User: What is the target, and where does the binder sit on it?

Target sequence: MRVELRALRLADPPERWEALGFDVSDASCDLGGVRLQLGARGSGITGWTLSGIAVGTREIDGLETEVAGEVSPPEAATHPNGALAVDHVVVTTPDFERTATALDVAGMSLRRVVERRDGGRMGFRRLGPAILELVETKDGPSGPARFWGLVVVVDDLHALAGRLGEQLASIRDAVQPGRRIATLRASAGLGEAVAFISPERH

Starting nanobody: EVQLVESGGGLVQTGGSLRLSCTASGSIDDFNYMGWYRQVPGTQYELVAGIFSSGSTDYEDSVKGRFTISRDNAKNTLYLQMNSLKPEDTGMYYCAGLKLGSEDLSWGQGTQVTVSS

Here is the predicted structure of the unmutated complex.
């Protein structure tokens, strides 16, 4: 069974996501088959829900994990800001091999690994509608993996820039050819890192 | 393309202090993660200290308690305060930043730190 990302739990209050132009209902924000569950206790992204992994899984190298049953993904929601989907969920780790091994044991072997100039690694694996990105931070051998942030697909990045003004950094080329991306600045008040990316072309 | 420029390196005696600065051509608030790296020639880069846009920090064990990373978005500057310096802290120090969706860091040119015994 394929492992898929079904939900992310975020500590951000729902009104902060509404202020950015997302459609929020019952403290939830649906992005192309992934549900953001807002208002969680803690800070930033506090956990994820995965389908296709072993029942009873509670964590993967420190990442708080819930297991989804055989339920359909949520329908695509329409958002005033043009948001369509989660493109990436991003996890950091001080110990790339330890985290990669834990992911592999859970059925999420990394499919591509790249090495940065500093010798740090980045690994990638599709989890249904979204991509898991693992980023090595080299903080020493201790400490668990941590959620860092997410990248959201938006239908018109220039229109979003107009809506958000100074809360959104300058639009730049994404790594993927033909896509554009912009960072949501920390002044927007979210507890996790967020960026917005233009859609893939056919 | 964002440029990062380091300053504040130099020669200092064991037990001394230095403060490194890094200024970005764009806003440093554009980076979701920034860090200070060091390299002794012929070796790999070593992450010394990192700071997330949330304000959370991480330190390499050998500098914990002696070095402090901070960022001042109003001054568009990342800092590394280095206290109780040791000869083994000698190296070229680089500022680097990472944005979500990137597959590599943006790097500065480096600033030399030399700690004499």
């Amino acid at each position: 069974m394929r492992v898929e990302l079904r939900a992310l739990r975020l500590a951000d209050p729902p009104e902060r996501w509404e202020a950015l132009g997302f459609d929020v209902s019952d403290a939830s924000c649906d992005l192309g088959g992934v549900r953001l569950q807002l208002g969680a206790r803690g800070s930033g992204i506090t956990g994820w829900t995965l389908s296709g992994i072993a029942v009873g899984t509670r964590e993967i190298d420190g990442l708080e994990t819930e297991v989804a049953g055989e339920v359909s993904p949520p329908e695509a929601a329409t958002h005033p800001n043009g948001a369509l989907a989660v493109d990436h969920v991003v996890v950091t780790t001080p110990d790339f091999e330890r985290t990669a091994t834990a992911l592999d044991v859970a059925g999420m072997s990394l499919r591509r690994v790249v090495e940065r100039r500093d010798g740090g690694r980045m690994g990638f694996r599709r989890l249904g509608p979204a991509i898991l990105e693992l980023v090595e931070t080299k903080d020493g051998p201790s400490g668990p993996a941590r959620f860092w942030g997410l990248v959201v697909v938006v239908d018109d990045l220039h229109a979003l820039a107009g809506r958000l003004g100074e809360q959104l950094a300058s639009i730049r080329d994404a790594v993927q050819p033909g896509r554009r991306i912009a960072t949501l600045r920390a002044s927007a008040g979210l507890g996790e890192a967020v960026a917005f990316i233009s859609p893939e072309r056919h | 393309e964002v440029q990062l420029v380091e300053s504040g390196g130099g020669l200092v005696q064991t037990g001394g202090s230095l403060r490194l600065s890094c200024t970005a051509s764009g806003s440093i608030d554009d980076f979701n993660y920034m860090g200070w790296y060091r390299q002794v020639p012929g070796t790999q880069y070593e992450l010394v200290a990192g700071i997330f846009s949330s304000g959370s920090t991480d330190y390499e064990d050998s500098v914990k308690g002696r070095f402090t990373i901070s960022r001042d978005n109003a001054k568009n500057t990342l800092y590394l305060q280095m206290n109780s310096l040791k000869p083994e802290d000698t190296g070229m120090y680089y500022c680097a930043g990472l944005k979500l969706g990137s597959e590599d860091l943006s790097w500065g040119q480096g600033t030399q730190v030399t700690v004499s015994s």

Expert: The target is a VOC family protein from Actinomycetota. The site is a hydrophobic patch of strands, including Val90, Trp148, Val151 and Ala193 to Ala195, bordered by charged residues such as Asp118, Arg172 and Arg185. All structures and binding outcomes here are computed, and none is measured. Numbering is sequential along each chain, with no antibody scheme. Each variant is made from and compared with the best design so far, called the template.

User: The binder's Leu98, in CDR3, rests against target Trp148. Is binding impaired by Leu98 to Ile?

Expert: Yes, it is predicted to be impaired. Ile98 meets target Met122 instead of Trp148, and binder Asp30 loses its contact with target Ala169 and its salt bridge to Arg185. Branching nearer the backbone may keep the side chain from reaching the tryptophan. Leu98 stays.

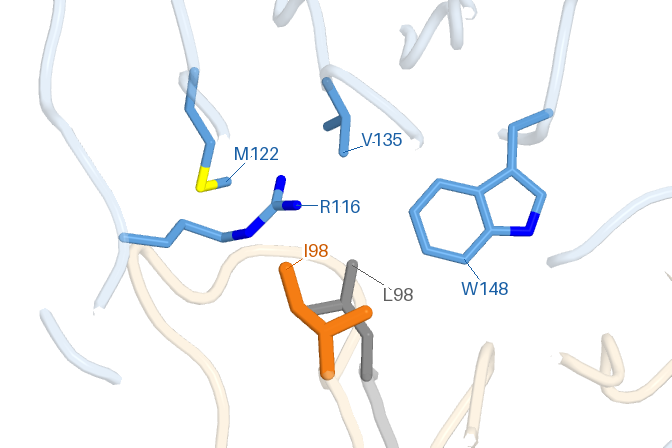
Leu98 to Ile, with the old side chain gray, the new one orange, and target Arg116, Met122, Val135 and Trp148 blue. The close-ups each come from a single predicted structure, whose polar contacts are dashed; the text counts only contacts that most of the models share.

User: In CDR1, Asn32 touches target Trp148 and Ala193. How does Asn32 to Phe look for binding?

Expert: Poor; predicted binding deteriorates. Phe32 keeps target Trp148 but trades Ala193 for Val135. Binder Phe52 and Leu98 gain contacts, while Tyr33 leaves target Trp148 and binder Asp30 loses its salt bridge. The ring probably unsettles CDR1, and the template keeps Asn32.

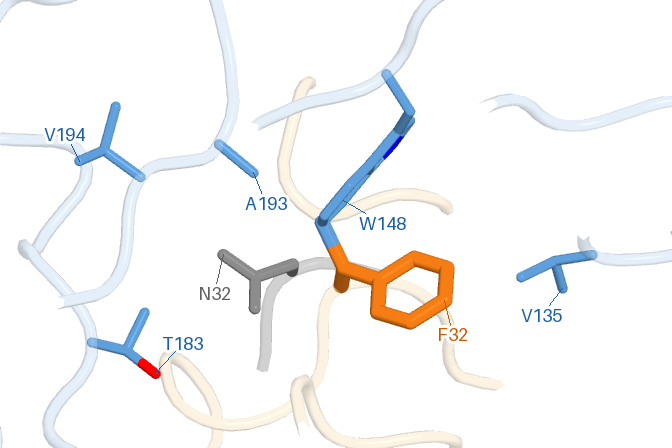
Asn32 to Phe, with target Val135, Trp148 and Ala193.

User: Asp104, in CDR3, only grazes target Arg116, Arg117 and Met122. Is the Asp104 to Tyr variant better, worse, or the same as the template?

Expert: Worse, by prediction, so Asp104 stays. Tyr104 merely brushes target Arg116, and binder Asp58 loses contact with target Asp139. These small changes don't clearly explain the decline.

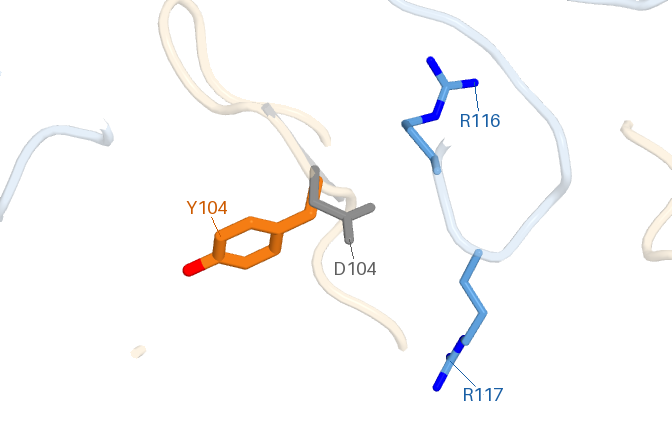
Asp104 to Tyr, with target Arg116 and Arg117.

User: CDR3's Leu100 nestles among target Val90, Trp148, Val151, Ala193, Val194 and Ala195, and its backbone hydrogen-bonds to Arg172. Estimate whether Leu100 to Tyr improves, impairs, or maintains binding.

Expert: It is expected to impair binding severely. The variant has no reliably predicted placement, so its contacts are unknown. A long ring with a polar tip probably fits this hydrophobic pocket badly. Leu100 stays.

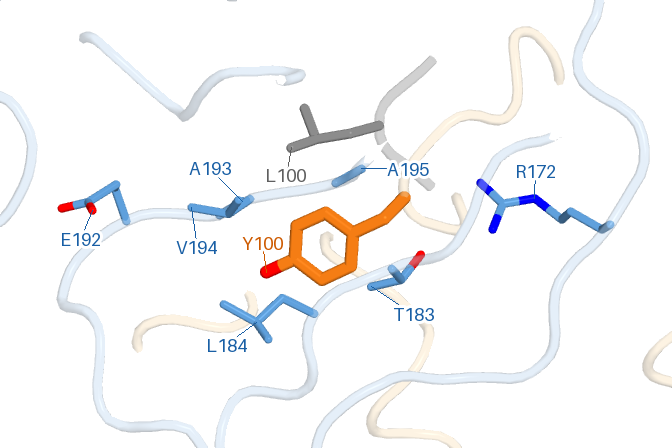
Leu100 to Tyr, overlaid on the template's pose, with target Arg172, Thr183 and Ala193 to Ala195.

User: Ser53, in CDR2, hardly reaches target Ala186. Will the target be bound less tightly after Ser53 to Lys?

Expert: Yes, less tightly in the prediction. Lys53 lies against target Ala186 and hydrogen-bonds to the backbone of Leu184, so the contacts don't account for the loss. Added contacts need not make a better design, and Ser53 remains.

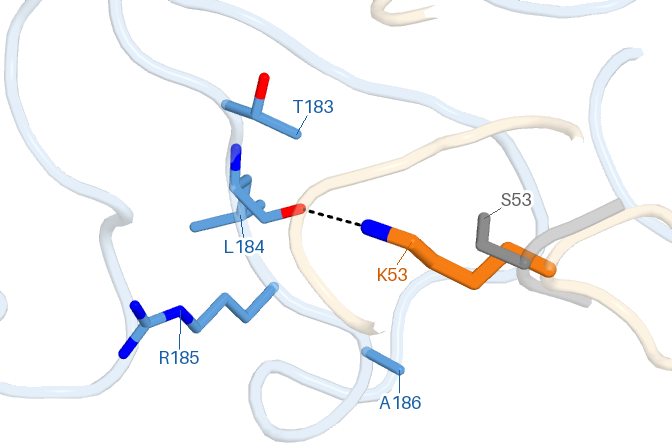
Ser53 to Lys, with target Leu184, Arg185 and Ala186.

User: Lys99, in CDR3, lies against target Arg172 despite their shared positive charge. Classify the effect of Lys99 to Arg on binding as increased, decreased, or unchanged.

Expert: Increased, as modelled. Arg99 keeps the same contact and the same like-charge pairing, while binder Tyr45 loses contact with target Asp118. The flat ends of two arginines can stack, which might help, though the contacts don't establish that. Arg99 enters the template.

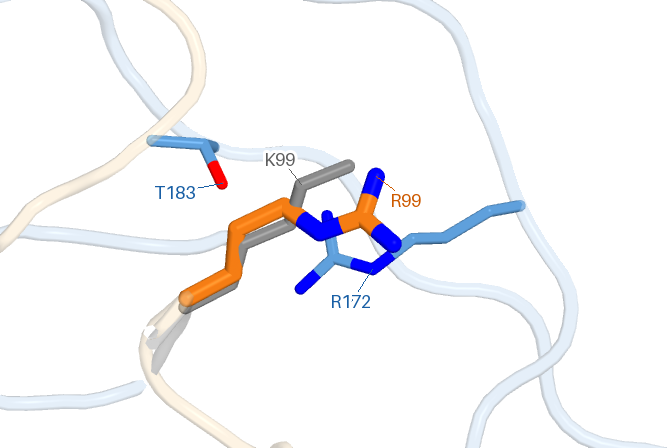
Lys99 to Arg, with target Arg172 and Thr183.

User: CDR1's Asp29 leans on target Arg185. Is binding impaired by Asp29 to Phe?

Expert: No, predicted binding is roughly preserved. Phe29 only skims that arginine, suggesting that close contact from this position matters little. With no gain, the template keeps Asp29.

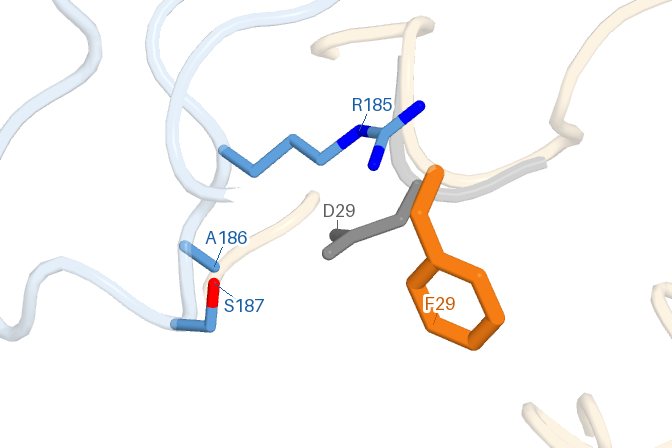
Asp29 to Phe, with target Arg185, Ala186 and Ser187.

User: Ser102, in CDR3, makes only glancing contact with target Met122, Glu133, Arg172 and Val175. How does Ser102 to Asp look?

Expert: Promising: predicted binding improves. Asp102 forms a salt bridge with target Arg172. The negative charge likely suits that arginine and may also ease its repulsion with binder Arg99. The template now carries Arg99 and Asp102.

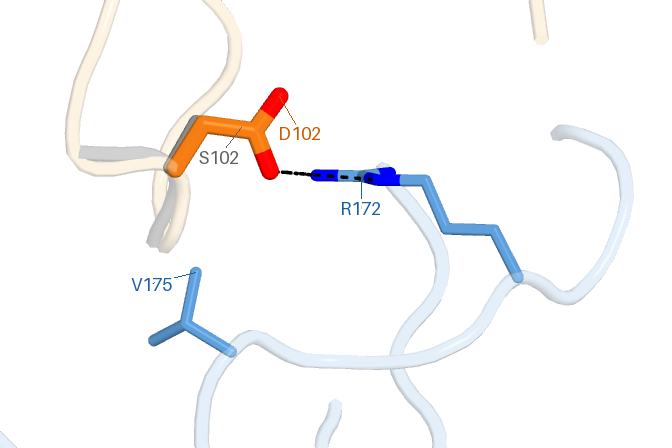
Ser102 to Asp, with target Arg172 and Val175.

User: In this template, binder Asp104 presses against target Arg116 and hydrogen-bonds to the backbone of Arg117. Is Asp104 to Pro better, worse, or the same?

Expert: Far worse, by prediction. Pro104 loses both interactions and just brushes target Val175. Binder Tyr45 also stops packing against target Arg117, and binder Leu98 leaves target Met122. As with tyrosine, removing the aspartate may cost a good match to the nearby arginines, and proline may distort CDR3 as well. Asp104 stays.

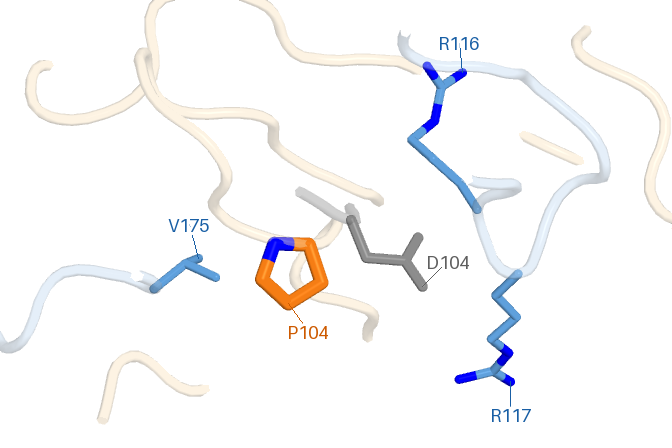
Asp104 to Pro, with target Arg116, Arg117 and Val175.

User: CDR2's Tyr59 scarcely meets target Asp139. Estimate whether Tyr59 to Asp improves, impairs, or maintains binding.

Expert: It is expected to maintain it. Asp59 is just as marginal, probably too peripheral for its charge to matter. Binder Asp29 gains packing and a hydrogen bond with target Ala186, without evident benefit. The template is unchanged.

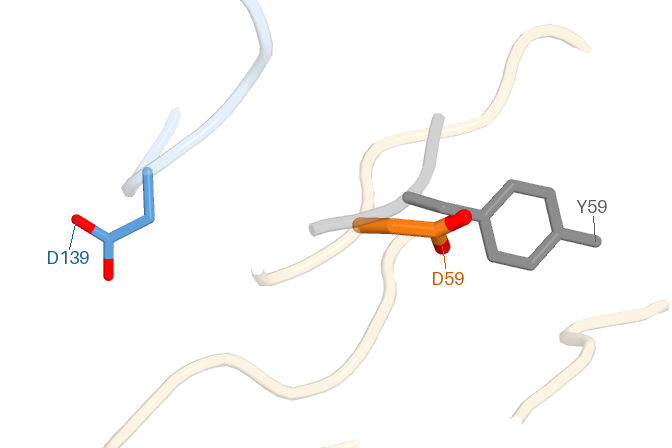
Tyr59 to Asp, with target Asp139.

User: Binder Asp29 still rests on target Arg185. Will the target be bound less tightly after Asp29 to Ser?

Expert: No, about equally tightly in the prediction. Ser29 has little contact with the arginine. Both a small polar residue and a large aromatic one are tolerated, so the position appears permissive. Asp29 is retained.

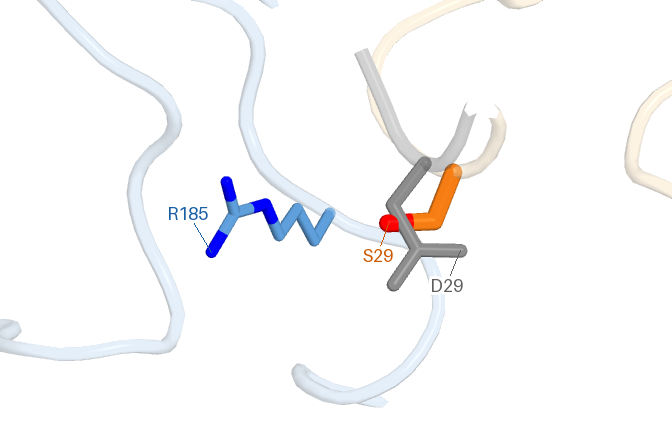
Asp29 to Ser, with target Arg185.

User: Binder Asn32 sits against target Trp148 and Ala193. Classify the effect of Asn32 to Gln as increased, decreased, or unchanged binding.

Expert: Greatly decreased, as modelled. Gln32 keeps both contacts and adds a hydrogen bond to target Thr183, while binder Leu98 loses target Met122. That hardly explains so large a drop. Since phenylalanine also does worse, the position may need asparagine's compact shape, and Asn32 stays.

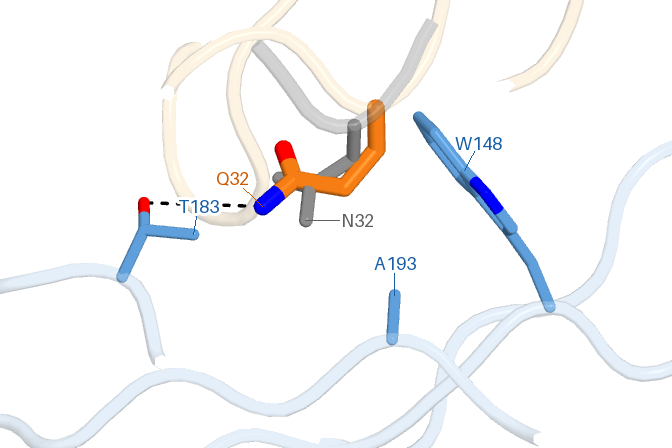
Asn32 to Gln, with target Trp148, Thr183 and Ala193.

User: Binder Leu100 fills the pocket around target Val90, Trp148 and Val151. Is binding impaired by Leu100 to Ser?

Expert: Yes, predicted binding is badly impaired. Ser100 keeps the backbone hydrogen bond to target Arg172 but none of the packing, and binder Leu98 leaves target Trp148. CDR1 rearranges its polar contacts with target Arg172 and Arg185, which apparently cannot make up for an empty pocket. Leu100 remains.

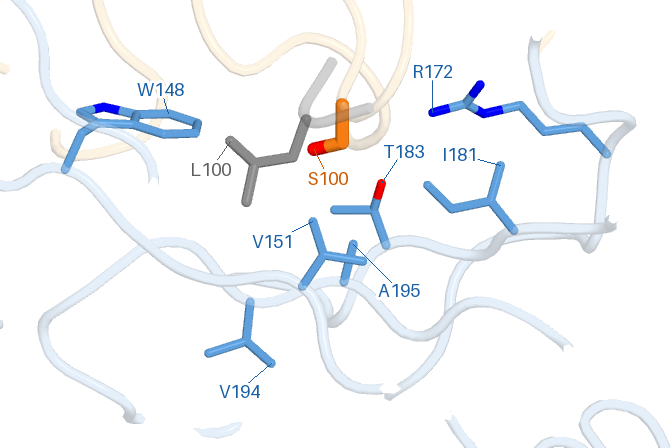
Leu100 to Ser, with target Trp148, Val151, Arg172 and Val194.

User: Glu103, in CDR3, forms a salt bridge with target Arg112 and touches Phe124 and Val175. How does Glu103 to His look?

Expert: Unremarkable, with predicted binding about unchanged. His103 loses the salt bridge but still lies against target Phe124 and Val175, so the charge pair seems dispensable. The template keeps Glu103.

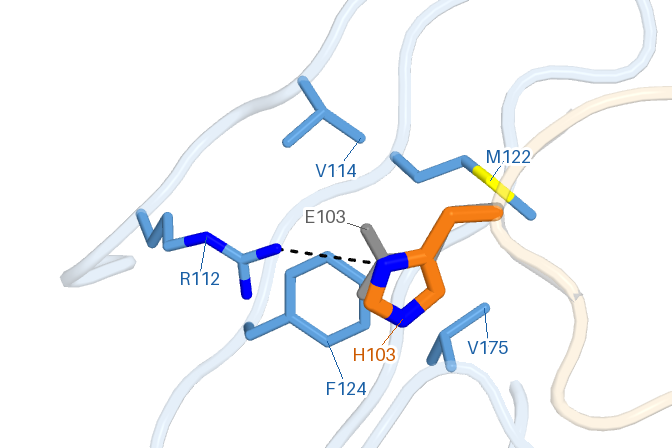
Glu103 to His, with target Arg112, Phe124 and Val175.

User: CDR3's Leu105 contacts target Asp118. Is the Leu105 to Asn variant better, worse, or the same as the template?

Expert: About the same, by prediction. Asn105 only grazes target Arg116 and Asp118. A leucine probably gains little against this charged edge, so little is lost without it. The substitution is not carried forward.

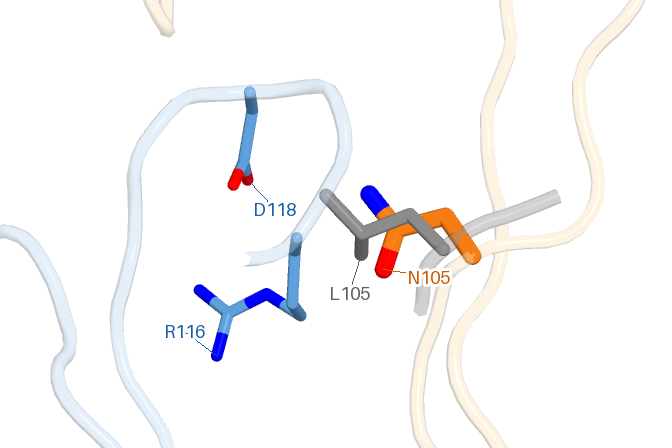
Leu105 to Asn, with target Arg116 and Asp118.

User: Binder Leu100 reaches target Val90, Trp148 and Val151 as well as Ala193 to Ala195. Estimate whether Leu100 to Ala improves, impairs, or maintains binding.

Expert: It is expected to impair it greatly. Ala100 packs against only target Ala193 and Val194, though its backbone hydrogen-bonds to Arg172 and Thr183. Binder Tyr37 also loses target Asp118, and binder Leu98 loses target Met122. Together with serine and tyrosine, this suggests that the pocket needs both nonpolar character and a matching size. Leu100 stays.

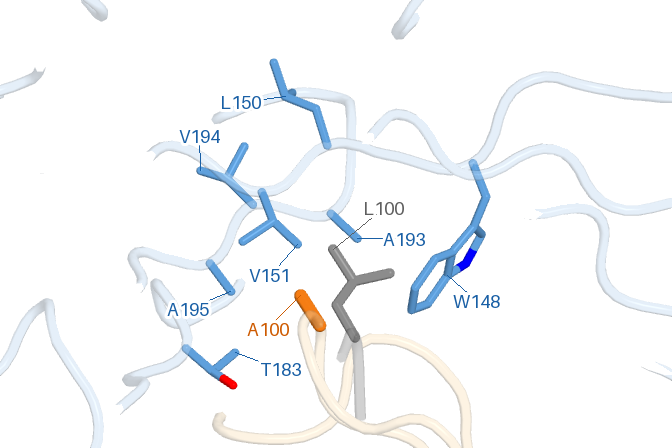
Leu100 to Ala, with target Trp148, Val151, Thr183, Ala193 and Val194.

User: Phe52, in CDR2, rests on target Trp148. Will the target be bound less tightly after Phe52 to Tyr?

Expert: No, more tightly in the prediction. Tyr52 keeps the aromatic contact and shows no new hydrogen bond to the target. Its hydroxyl may suit the polar border of the patch, but the contacts leave the gain unexplained. Tyr52 joins the template.

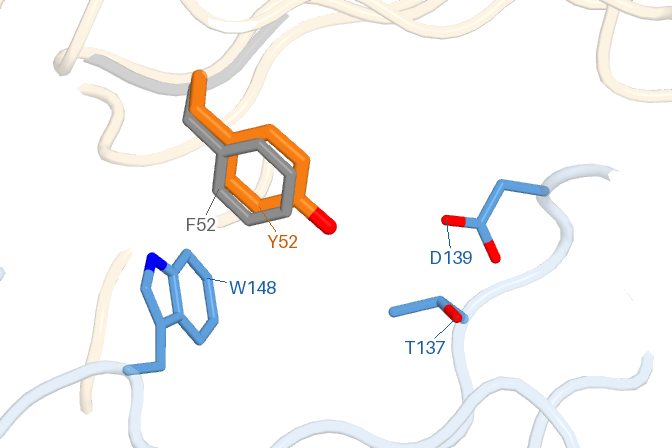
Phe52 to Tyr, with target Thr137, Asp139 and Trp148.

User: Which design is best overall?

Expert: The one combining Phe52 to Tyr, Lys99 to Arg and Ser102 to Asp. It is predicted to bind far better than the starting nanobody, and its interface is modelled with confidence.

Final sequence: EVQLVESGGGLVQTGGSLRLSCTASGSIDDFNYMGWYRQVPGTQYELVAGIYSSGSTDYEDSVKGRFTISRDNAKNTLYLQMNSLKPEDTGMYYCAGLRLGDEDLSWGQGTQVTVSS

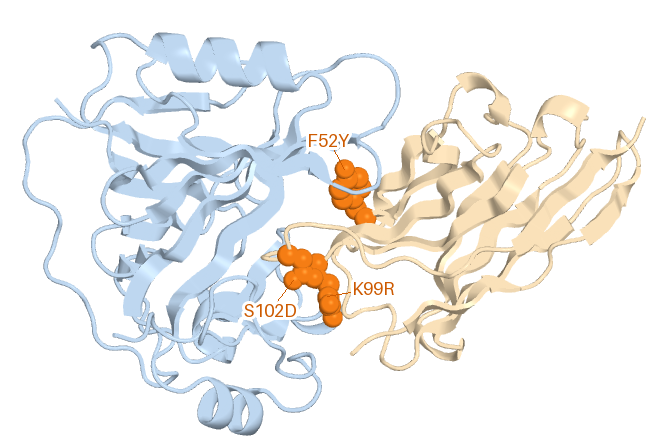
The final complex, with the target pale blue, the binder pale orange, and binder Tyr52, Arg99 and Asp102 as orange spheres.

User: What does this target want from a binder?

Expert: The predictions favor a hydrophobic anchor, binder Leu100, in the pocket formed by target Val90, Trp148, Val151 and Ala193 to Ala195. Around that tryptophan, they favor the binder's compact Asn32, Leu98 over isoleucine, and Tyr52 over phenylalanine.

On the charged border, they favor binder Asp102 and Arg99 beside target Arg172, and binder Asp104 against target Arg116 and Arg117. The binder's Asp30 and its framework residues Tyr37, Tyr45 and Trp107 also make contacts, but no variant tests their importance. Binder positions 29, 59, 103 and 105 tolerate the substitutions tried.

The predictions argue most strongly against a small side chain or tyrosine at binder position 100, glutamine at 32 and proline at 104. They also disfavor phenylalanine at 32, lysine at 53 and tyrosine at 104. Overall, they favor preserving the fit around target Trp148 while giving target Arg172 an acidic partner.